# Fitting a minibinder to a flavodoxin family protein

The surface covered by the binder had two parts: a helical patch rich in aromatic side chains, and neighbouring loops offering exposed backbone, with a few charged groups nearby. The target was a flavodoxin family protein from Oricola, and the binder was a helical protein of 94 residues.

Target: MPKCLVVYYSRTGHTEGVAKALADKLGADIDPIREPRKRRGFWEYWKSGREAFLGILPAIEPVSHDPADYDIVVLGSPVWASRPSTPMLAFLAAHKNELKAIACFVTLGGSGAQKTLQRMADAAGTPAFATFSATEGELRSGAWKDEFERFAGEIVRRA

Starting binder: MEETKEYLEMAKKDLEIKKKMVEEAEEKDEKVLKVLEEIIKIVEKALENPTKENLEKAIEEVEEIIKEANIKDDEIGDRLFSVLLYMFMALVSQ

Co-folded model of the target and the binder:
């Protein structure tokens, strides 16, 4: 089993729940992306989203595990308007071209999973060898689990 | 223009999905429902004539609705700034 790290950003817990389930399944290390000091409010996220179009990304705290030490990094984010969260974009900008192999997943309340997954890979500088998405409805009903098992299996087989 | 309308349609779709979920909740939040319905109407109006000026006005109107409503629920908040981001994407695609 290759050395694996799950790095995720979660605001409402949906992405966190998938990330923790995945890390448990794989025996992987896990790191949340954290924003410094104070909790960001709605207006700061709205401003952050607009700033991202100018290349201005939010500050994030360093993760506990150095992603460069891992054979596989799994990236998890909510979908914000067909884009990954801006803290995930900040992480990817900080680690662009440092990740050996990536897999990506997203959670979403609306649409835009495929565009978001592609944007995450583009920001990382390497294509994702596996992707997964789950809507809020699928997470509530449990309908996400078959695709989650397929996704985890792809990661295990990457070795 | 076609890309502009696509972003506005995505904003409307996200709003309708969240509205349905709130309507179906065991304890229905009428304040949130009213907010979502008001924003849907603004997006629908912008879809009829999506000029730069109309999109800027629509974004301002949505910002004011959100400010007045002072919604604390993070899931609703996430949906609302995704909607604002789609509206912004529509604006900058002009």
């Amino acid at each position: 089993m290759p050395k694996c790290l799950v790095v995720y950003y979660s605001r409402t817990g949906h992405t966190e729940g998938v990330a923790k389930a995945l890390a448990d399944k794989l025996g992987a290390d896990i790191d949340p992306i954290r924003e410094p000091r104070k909790r960001r409010g709605f207006w700061e996220y709205w401003k952050s989203g607009r700033e991202a179009f100018l290349g201005i990304l939010p500050a994030i705290e360093p993760v506990s595990h150095d992603p460069a030490d891992y054979d596989i990094v799994v990236l998890g984010s909510p979908v914000w308007a067909s884009r990954p969260s801006t803290p995930m974009l900040a992480f990817l900008a900080a680690h662009k071209n440092e990740l050996k192999a990536i897999a990506c997943f997203v959670t979403l309340g609306g649409s835009g999973a495929q565009k978001t997954l592609q944007r995450m890979a583009d920001a990382a500088g390497t294509p994702a060898f596996a992707t997964f998405s789950a809507t809020e409805g699928e997470l509530r009903s449990g309908a996400w689990k078959d695709e989650f098992e397929r996704f985890a299996g792809e990661i295990v087989r990457r070795a | 223009m076609e890309e502009t309308k696509e972003y506005l349609e995505m904003a409307k779709k996200d709003l309708e999905i969240k509205k349905k979920m709130v309507e179906e909740a065991e304890e229905k939040d009428e304040k949130v429902l009213k907010v979502l319905e008001e924003i849907i109407k603004i997006v629908e109006k912008a879809l009829e004539n999506p000029t730069k000026e109309n999109l800027e006005k629509a974004i301002e109107e949505v910002e004011e609705i959100i400010k007045e409503a002072n919604i604390k629920d993070d899931e609703i908040g996430d949906r609302l700034f995704s909607v604002l981001l789609y509206m912004f994407m529509a604006l900058v695609s002009q």

All structures and binding changes here were predicted, not measured. Each mutant was compared with the template, the best design up to that point. Residues are the binder's unless marked as the target's.

## K18E/I66V/L80Y/L85M

Lys18 formed a salt bridge with target Glu136, Ile66 and Leu80 touched target Phe42, and Leu85 lay against target Trp46, Gly49, Trp80 and Ala81. This mutant was likely a poorer binder than the template. Glu18 lost the bridge, Val66 left target Phe42, and Met85 left target Trp80 and Ala81, so both charge pairing and packing may have suffered.

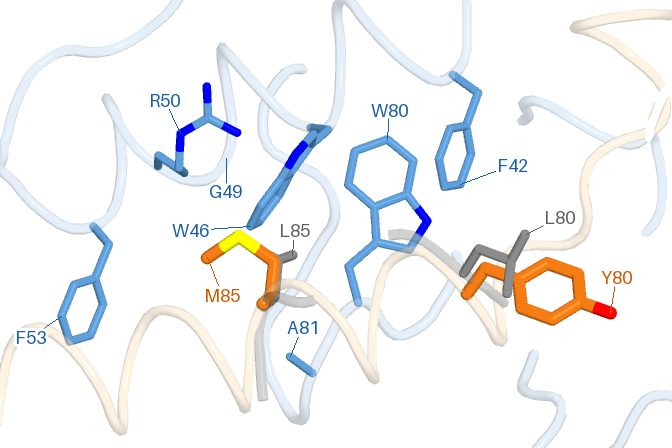
L85M and L80Y near target Phe42, Trp46 and Trp80, with old side chains gray, new ones orange and target residues blue. Throughout, dashed lines are the polar contacts of just the one model drawn; the text counts only contacts that most of the models share.

## M21R/I59L/F81K/S82Y

Met21 touched target Glu136 and Ile59 grazed target Trp46, while Phe81 sat among target aromatics and Ser82 hydrogen-bonded to the backbone of target Ala81. These substitutions probably impaired binding severely. No reliable complex emerged, but burying lysine's charge or fitting tyrosine into a serine's space could have been costly.

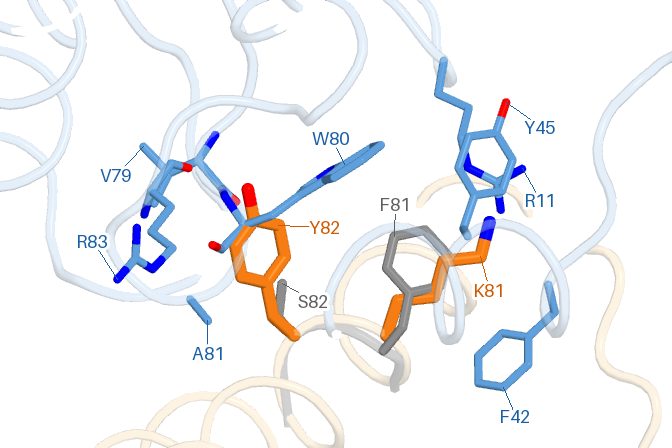
S82Y and F81K overlaid on the template's pose, near target Phe42, Tyr45 and Trp80.

## E63V/D74Q/R79E/F81L

Glu63 contacted target Trp43 and Trp46, Asp74 paired with target Arg11, Arg79 touched target Gly109, and Phe81 met target Phe42, Tyr45 and Trp80. The set was likely an improvement and became the template. Leu81 added target Trp46, Val63 kept target Trp43, and Glu79 hydrogen-bonded to the backbone of target Gly110. Together these gains perhaps outweighed the lost salt bridge.

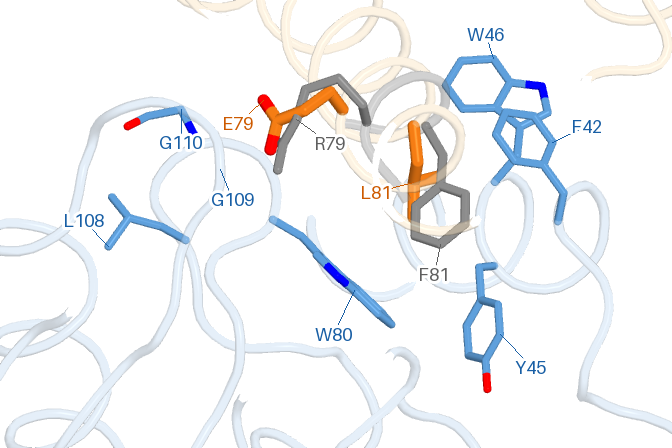
F81L and R79E near target Phe42, Trp46 and Gly110.

## V63Y/Q74S/L85Y/M89I

Val63 touched target Trp43, Gln74 skimmed target Arg11, Leu85 lay over target Gly49, and Met89 reached target Phe53. After these substitutions, the binder was predicted to hold on far more loosely. Its placement was uncertain, though tyrosine may have been too bulky against the target's helix.

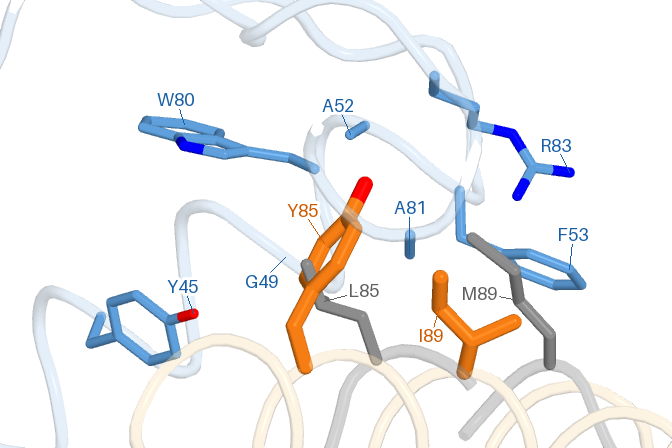
L85Y and M89I near target Gly49, Phe53 and Arg83.

## K13R/K67R/L85F/M89Q

Lys13 touched target Ser111 and Lys67 target Trp43, while Leu85 and Met89 covered target Gly49 and Phe53, respectively. With these changes, predicted binding weakened. Gln89 gained a backbone hydrogen bond to target Ala81, but Ile17 and Glu79 lost target Gly110. The larger Phe85 may have shifted the binder.

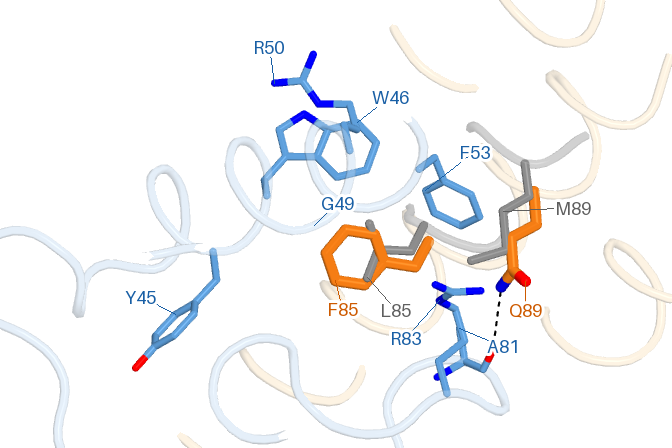
L85F and M89Q near target Trp46, Phe53 and Ala81.

## E2N/G77Q/D78E/E79Q

Glu2 had no steady contact, Gly77 barely reached target Phe42, Asp78 paired with target Arg11, and Glu79 bonded to target Gly110. Under these substitutions, modelled binding was better, and all were carried forward. Gln77 hydrogen-bonded to target Arg11 and packed against target Phe42, while Gln79 kept the backbone bond. Glu78 nestled against target Thr12, Pro78 and Trp80, hydrogen-bonding to the last. The longer side chains plausibly filled vacant space.

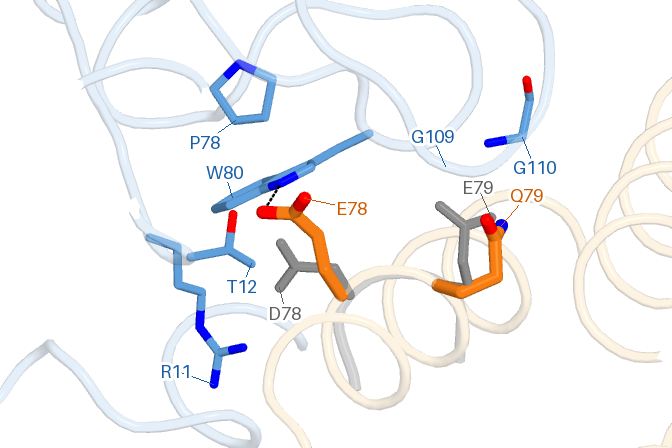
D78E and E79Q near target Thr12, Trp80 and Gly110.

## I66V/E78D/L81V/L84N

Ile66, Leu81 and Leu84 surrounded target Phe42, and Glu78 bonded to target Trp80. This mutant was likely a much poorer binder. Asp78 paired with target Arg11, and Asn84 bonded to target Arg50, but neither Asp78 nor Val81 reached target Trp80. New polar contacts apparently could not replace the lost packing.

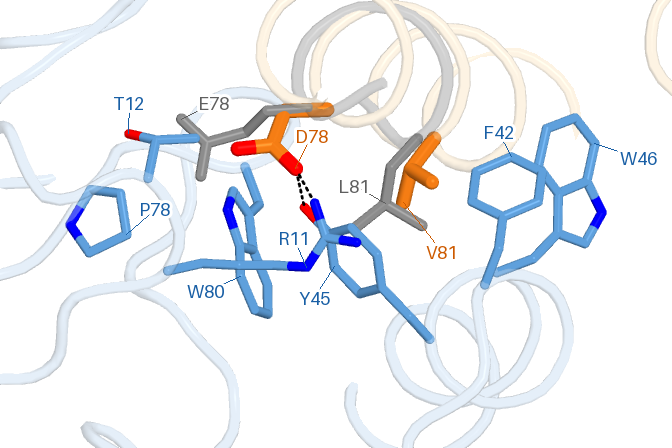
E78D and L81V near target Arg11, Tyr45 and Trp80.

## Q74E/Q77N/L81N/M89F

Both glutamines hydrogen-bonded to target Arg11, Leu81 sat among the target's aromatics, and Met89 touched target Phe53. These substitutions probably made little difference to binding, and the template stayed. Glu74 formed a salt bridge with target Arg11, while Asn81 bonded to that arginine and the backbone of target Phe42, perhaps offsetting its reduced packing. Phe89 kept methionine's partners.

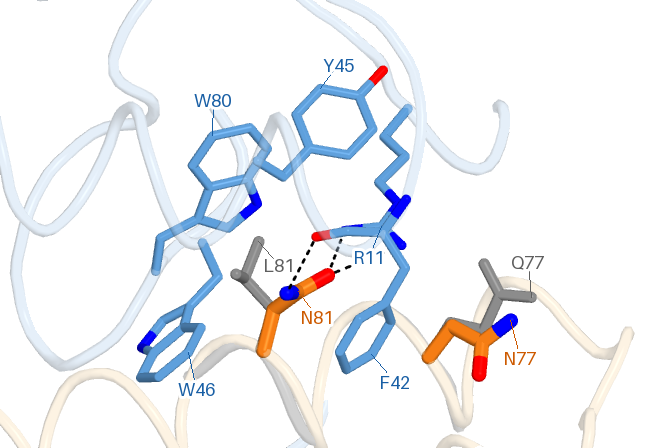
L81N and Q77N near target Arg11 and Phe42.

## I17A/V63N/Q74D/V92P

Ile17, Val63, Gln74 and Val92 contacted target Gly110, Trp43, Arg11 and Phe53, respectively. The combination was likely a major setback. Ala17 and Pro92 made no lasting contact, and Asn63 moved to target Phe42 and Trp46. Losing packing at several edges may have let the binder slip.

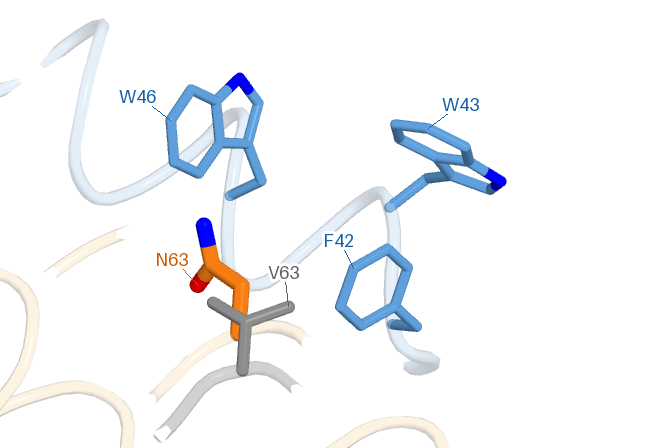
V63N near target Phe42, Trp43 and Trp46.

## Y7F/I66E/E78V/F88L

Tyr7 grazed target Phe53, Ile66 touched target Phe42 and Trp43, Glu78 bonded to target Trp80, and Phe88 spanned target Trp46 to Leu54. The mutant was expected to grip much more loosely. Glu66 lost target Trp43, Val78 could not hydrogen-bond through its side chain, and Leu88 missed target Leu54, suggesting a poorer fit across the site.

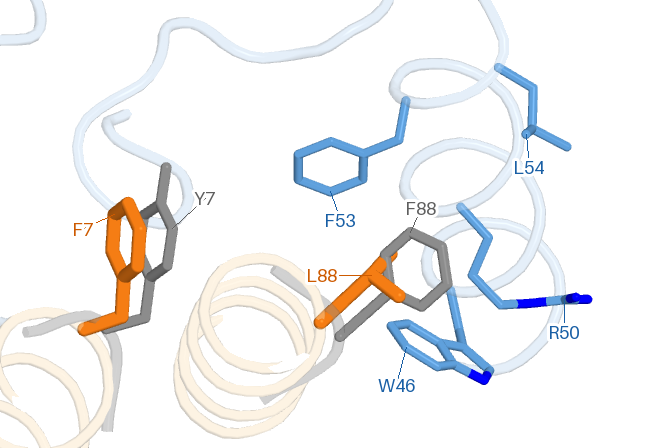
F88L and Y7F near target Trp46, Phe53 and Leu54.

## D14I/I17L/E75D/L81N

Asp14 bonded to target Ser111, Ile17 touched target Gly110, Glu75 linked target His14 and Arg140, and Leu81 met the target's aromatics. With these changes, predicted binding weakened sharply. No dependable structure resulted. Asn81 had been tolerated in another combination, which pointed tentatively to the other substitutions.

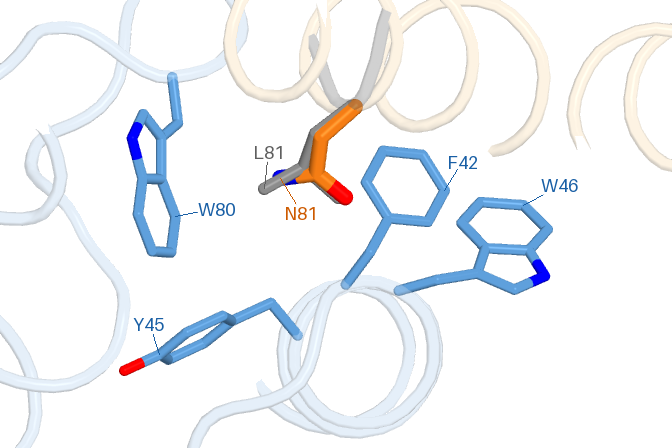
L81N overlaid on the template's pose, near target Phe42, Tyr45 and Trp80.

## M21L/E75R/L81I/Y86P

Met21 brushed target Glu136, Glu75 paired with target Arg140, Leu81 touched target Trp80, and Tyr86 hydrogen-bonded to target Ser82. Modelled binding was far worse, with no convincing placement. Arg75 reversed a charge, and proline, lacking a backbone NH, may have disrupted the binder's main contact helix.

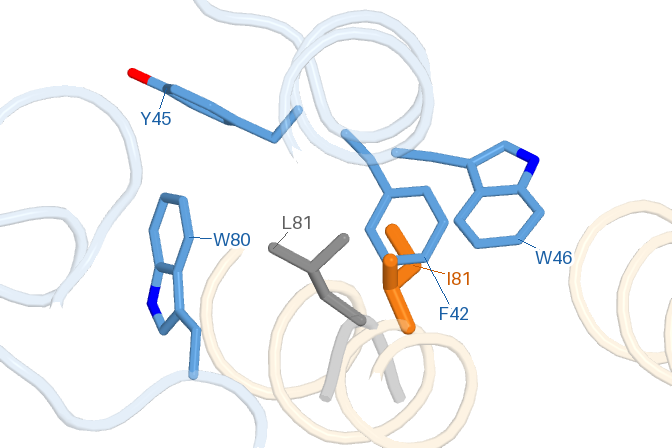
L81I overlaid on the template's pose, near target Phe42, Trp46 and Trp80.

## M10N/Q77H/E78R/F88L

Met10 skimmed target Lys115, Gln77 and Glu78 bonded to target Arg11 and Trp80, respectively, and Phe88 reached target Leu54. This mutant was likely a far poorer binder. Arg78 gained a salt bridge with target Glu136, but both hydrogen bonds disappeared and Leu88 again fell short. Charge pairing seemed a poor substitute for fit.

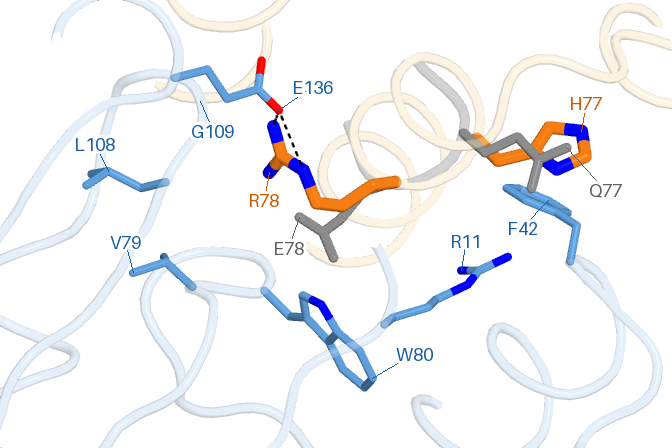
E78R and Q77H near target Arg11, Trp80 and Glu136.

## D14E/E78N/Q79N/S82G

Asp14 bonded to target Ser111 and Gln79 to target Gly110, while Glu78 and Ser82 packed against target Trp80. These substitutions probably impaired binding greatly. Glu14 preserved its contacts, but Asn78 turned to target Arg11, Asn79 lost its partner, and Gly82 barely met the target. The shortened side chains presumably left gaps.

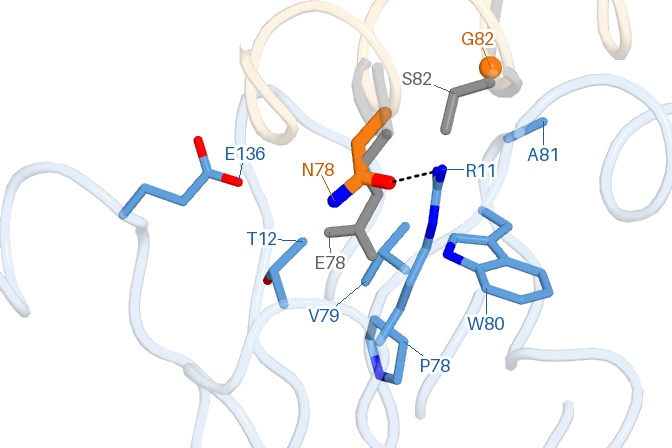
E78N and S82G near target Arg11, Trp80 and Ala81.

## Y7P/E75D/L81I/S82A

Tyr7 grazed target Phe53, Glu75 paired with target Arg140, Leu81 touched target Trp46 and Trp80, and Ser82 bonded to target Ala81. The set was likely a setback. Asp75 kept target His14 but lost the salt bridge, Ile81 missed both tryptophans, and Ala82 lacked the bonding hydroxyl. Several small losses may have added up.

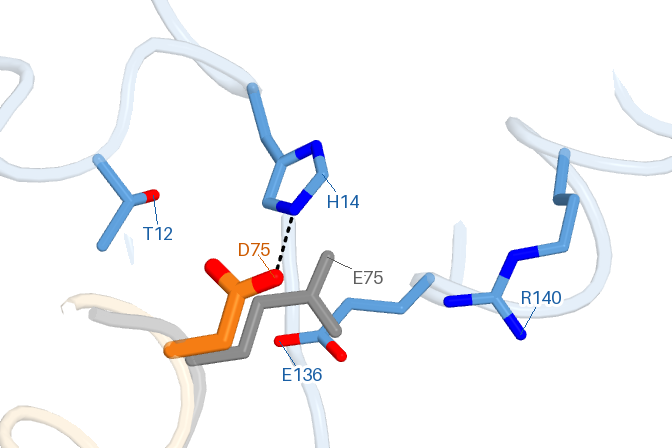
E75D near target His14, Glu136 and Arg140.

## D14S/E75R/E78D/L80I

Asp14, Glu75 and Glu78 hydrogen-bonded to target Ser111, His14 and Trp80, respectively, and Leu80 touched target Phe42. The binder's predicted hold became much looser. All those hydrogen bonds vanished, a likely cause, although Ile80 kept its contact and Asp78 paired with target Arg11.

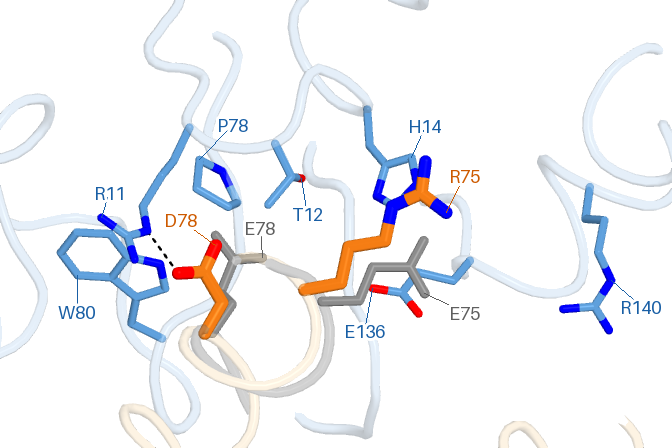
E75R and E78D near target Arg11, His14 and Arg140.

## V63K/Q77I/Q79S/S82D

Val63 touched target Trp43, while Gln77, Gln79 and Ser82 bonded to target Arg11, Gly110 and Ala81, respectively. With these changes, computed binding weakened. Lys63 and Asp82 kept their partners, so the hydrogen bonds lost by Ile77 and Ser79 offered the likelier explanation.

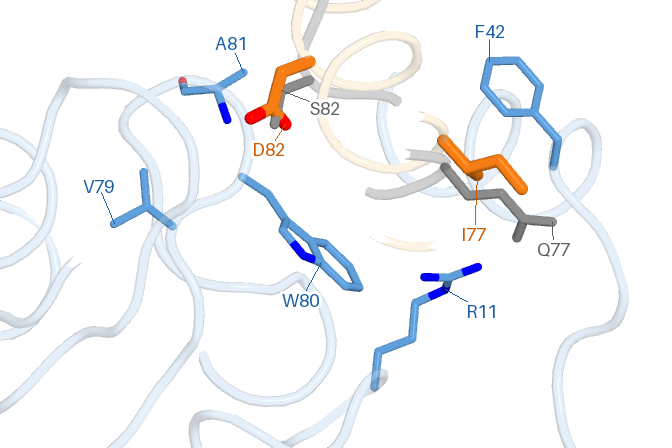
S82D and Q77I near target Arg11, Trp80 and Ala81.

## K18H/I59R/I66F/E78Q

Lys18 paired with target Glu136, and Ile59, Ile66 and Glu78 contacted target Trp46, Trp43 and Trp80, respectively. Under these substitutions, predicted binding was far worse. The complex was too uncertain for contacts to explain why.

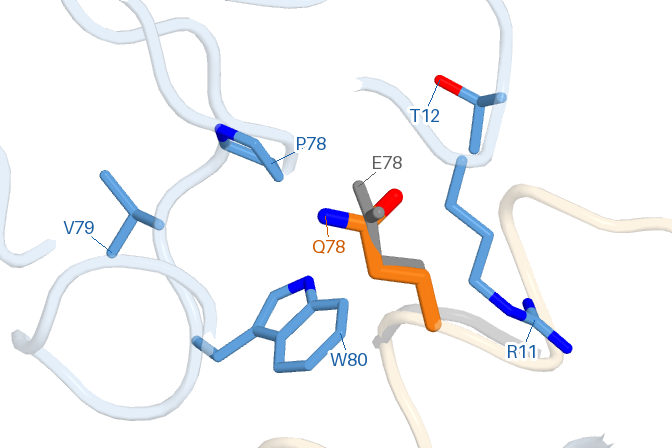
E78Q overlaid on the template's pose, near target Thr12, Pro78 and Trp80.

## The final design

The best design combined E2N/E63V/D74Q/G77Q/D78E/R79Q/F81L and was predicted to bind far better than the start, with a confidently modelled interface. No substitution was tested alone, so none earned individual credit.

Final binder: MNETKEYLEMAKKDLEIKKKMVEEAEEKDEKVLKVLEEIIKIVEKALENPTKENLEKAIEEVVEIIKEANIKDQEIQEQLLSVLLYMFMALVSQ

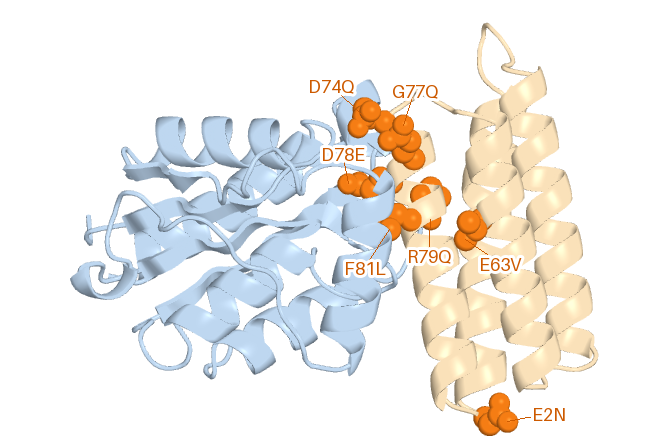
The final complex, with the target pale blue, the binder pale orange and side chains that differ from the start as orange spheres.

## What the target wanted

The predictions favored nonpolar side chains over the target's aromatic helix: Val63 and Ile66 against target Trp43, Leu81 and Leu84 around target Phe42, Leu85 over target Gly49, and Phe88 reaching target Phe53 and Leu54. Position 81 also tolerated asparagine in one combination that supplied new hydrogen bonds.

Along the target's loops, they favored polar side chains of the right length: Glu78 at target Trp80, Gln77 at target Arg11, Gln79 at target Gly110, Asp14 at target Ser111, and the small Ser82 at target Ala81. Glu75 and Lys18 supplied opposite charges for target Arg140 and Glu136.

The changes to avoid, judging from mutants with weaker predicted binding, were aromatics at 85, prolines within helices, shortening or charge reversal at 75, and giving up the packing of Glu78 for a salt bridge.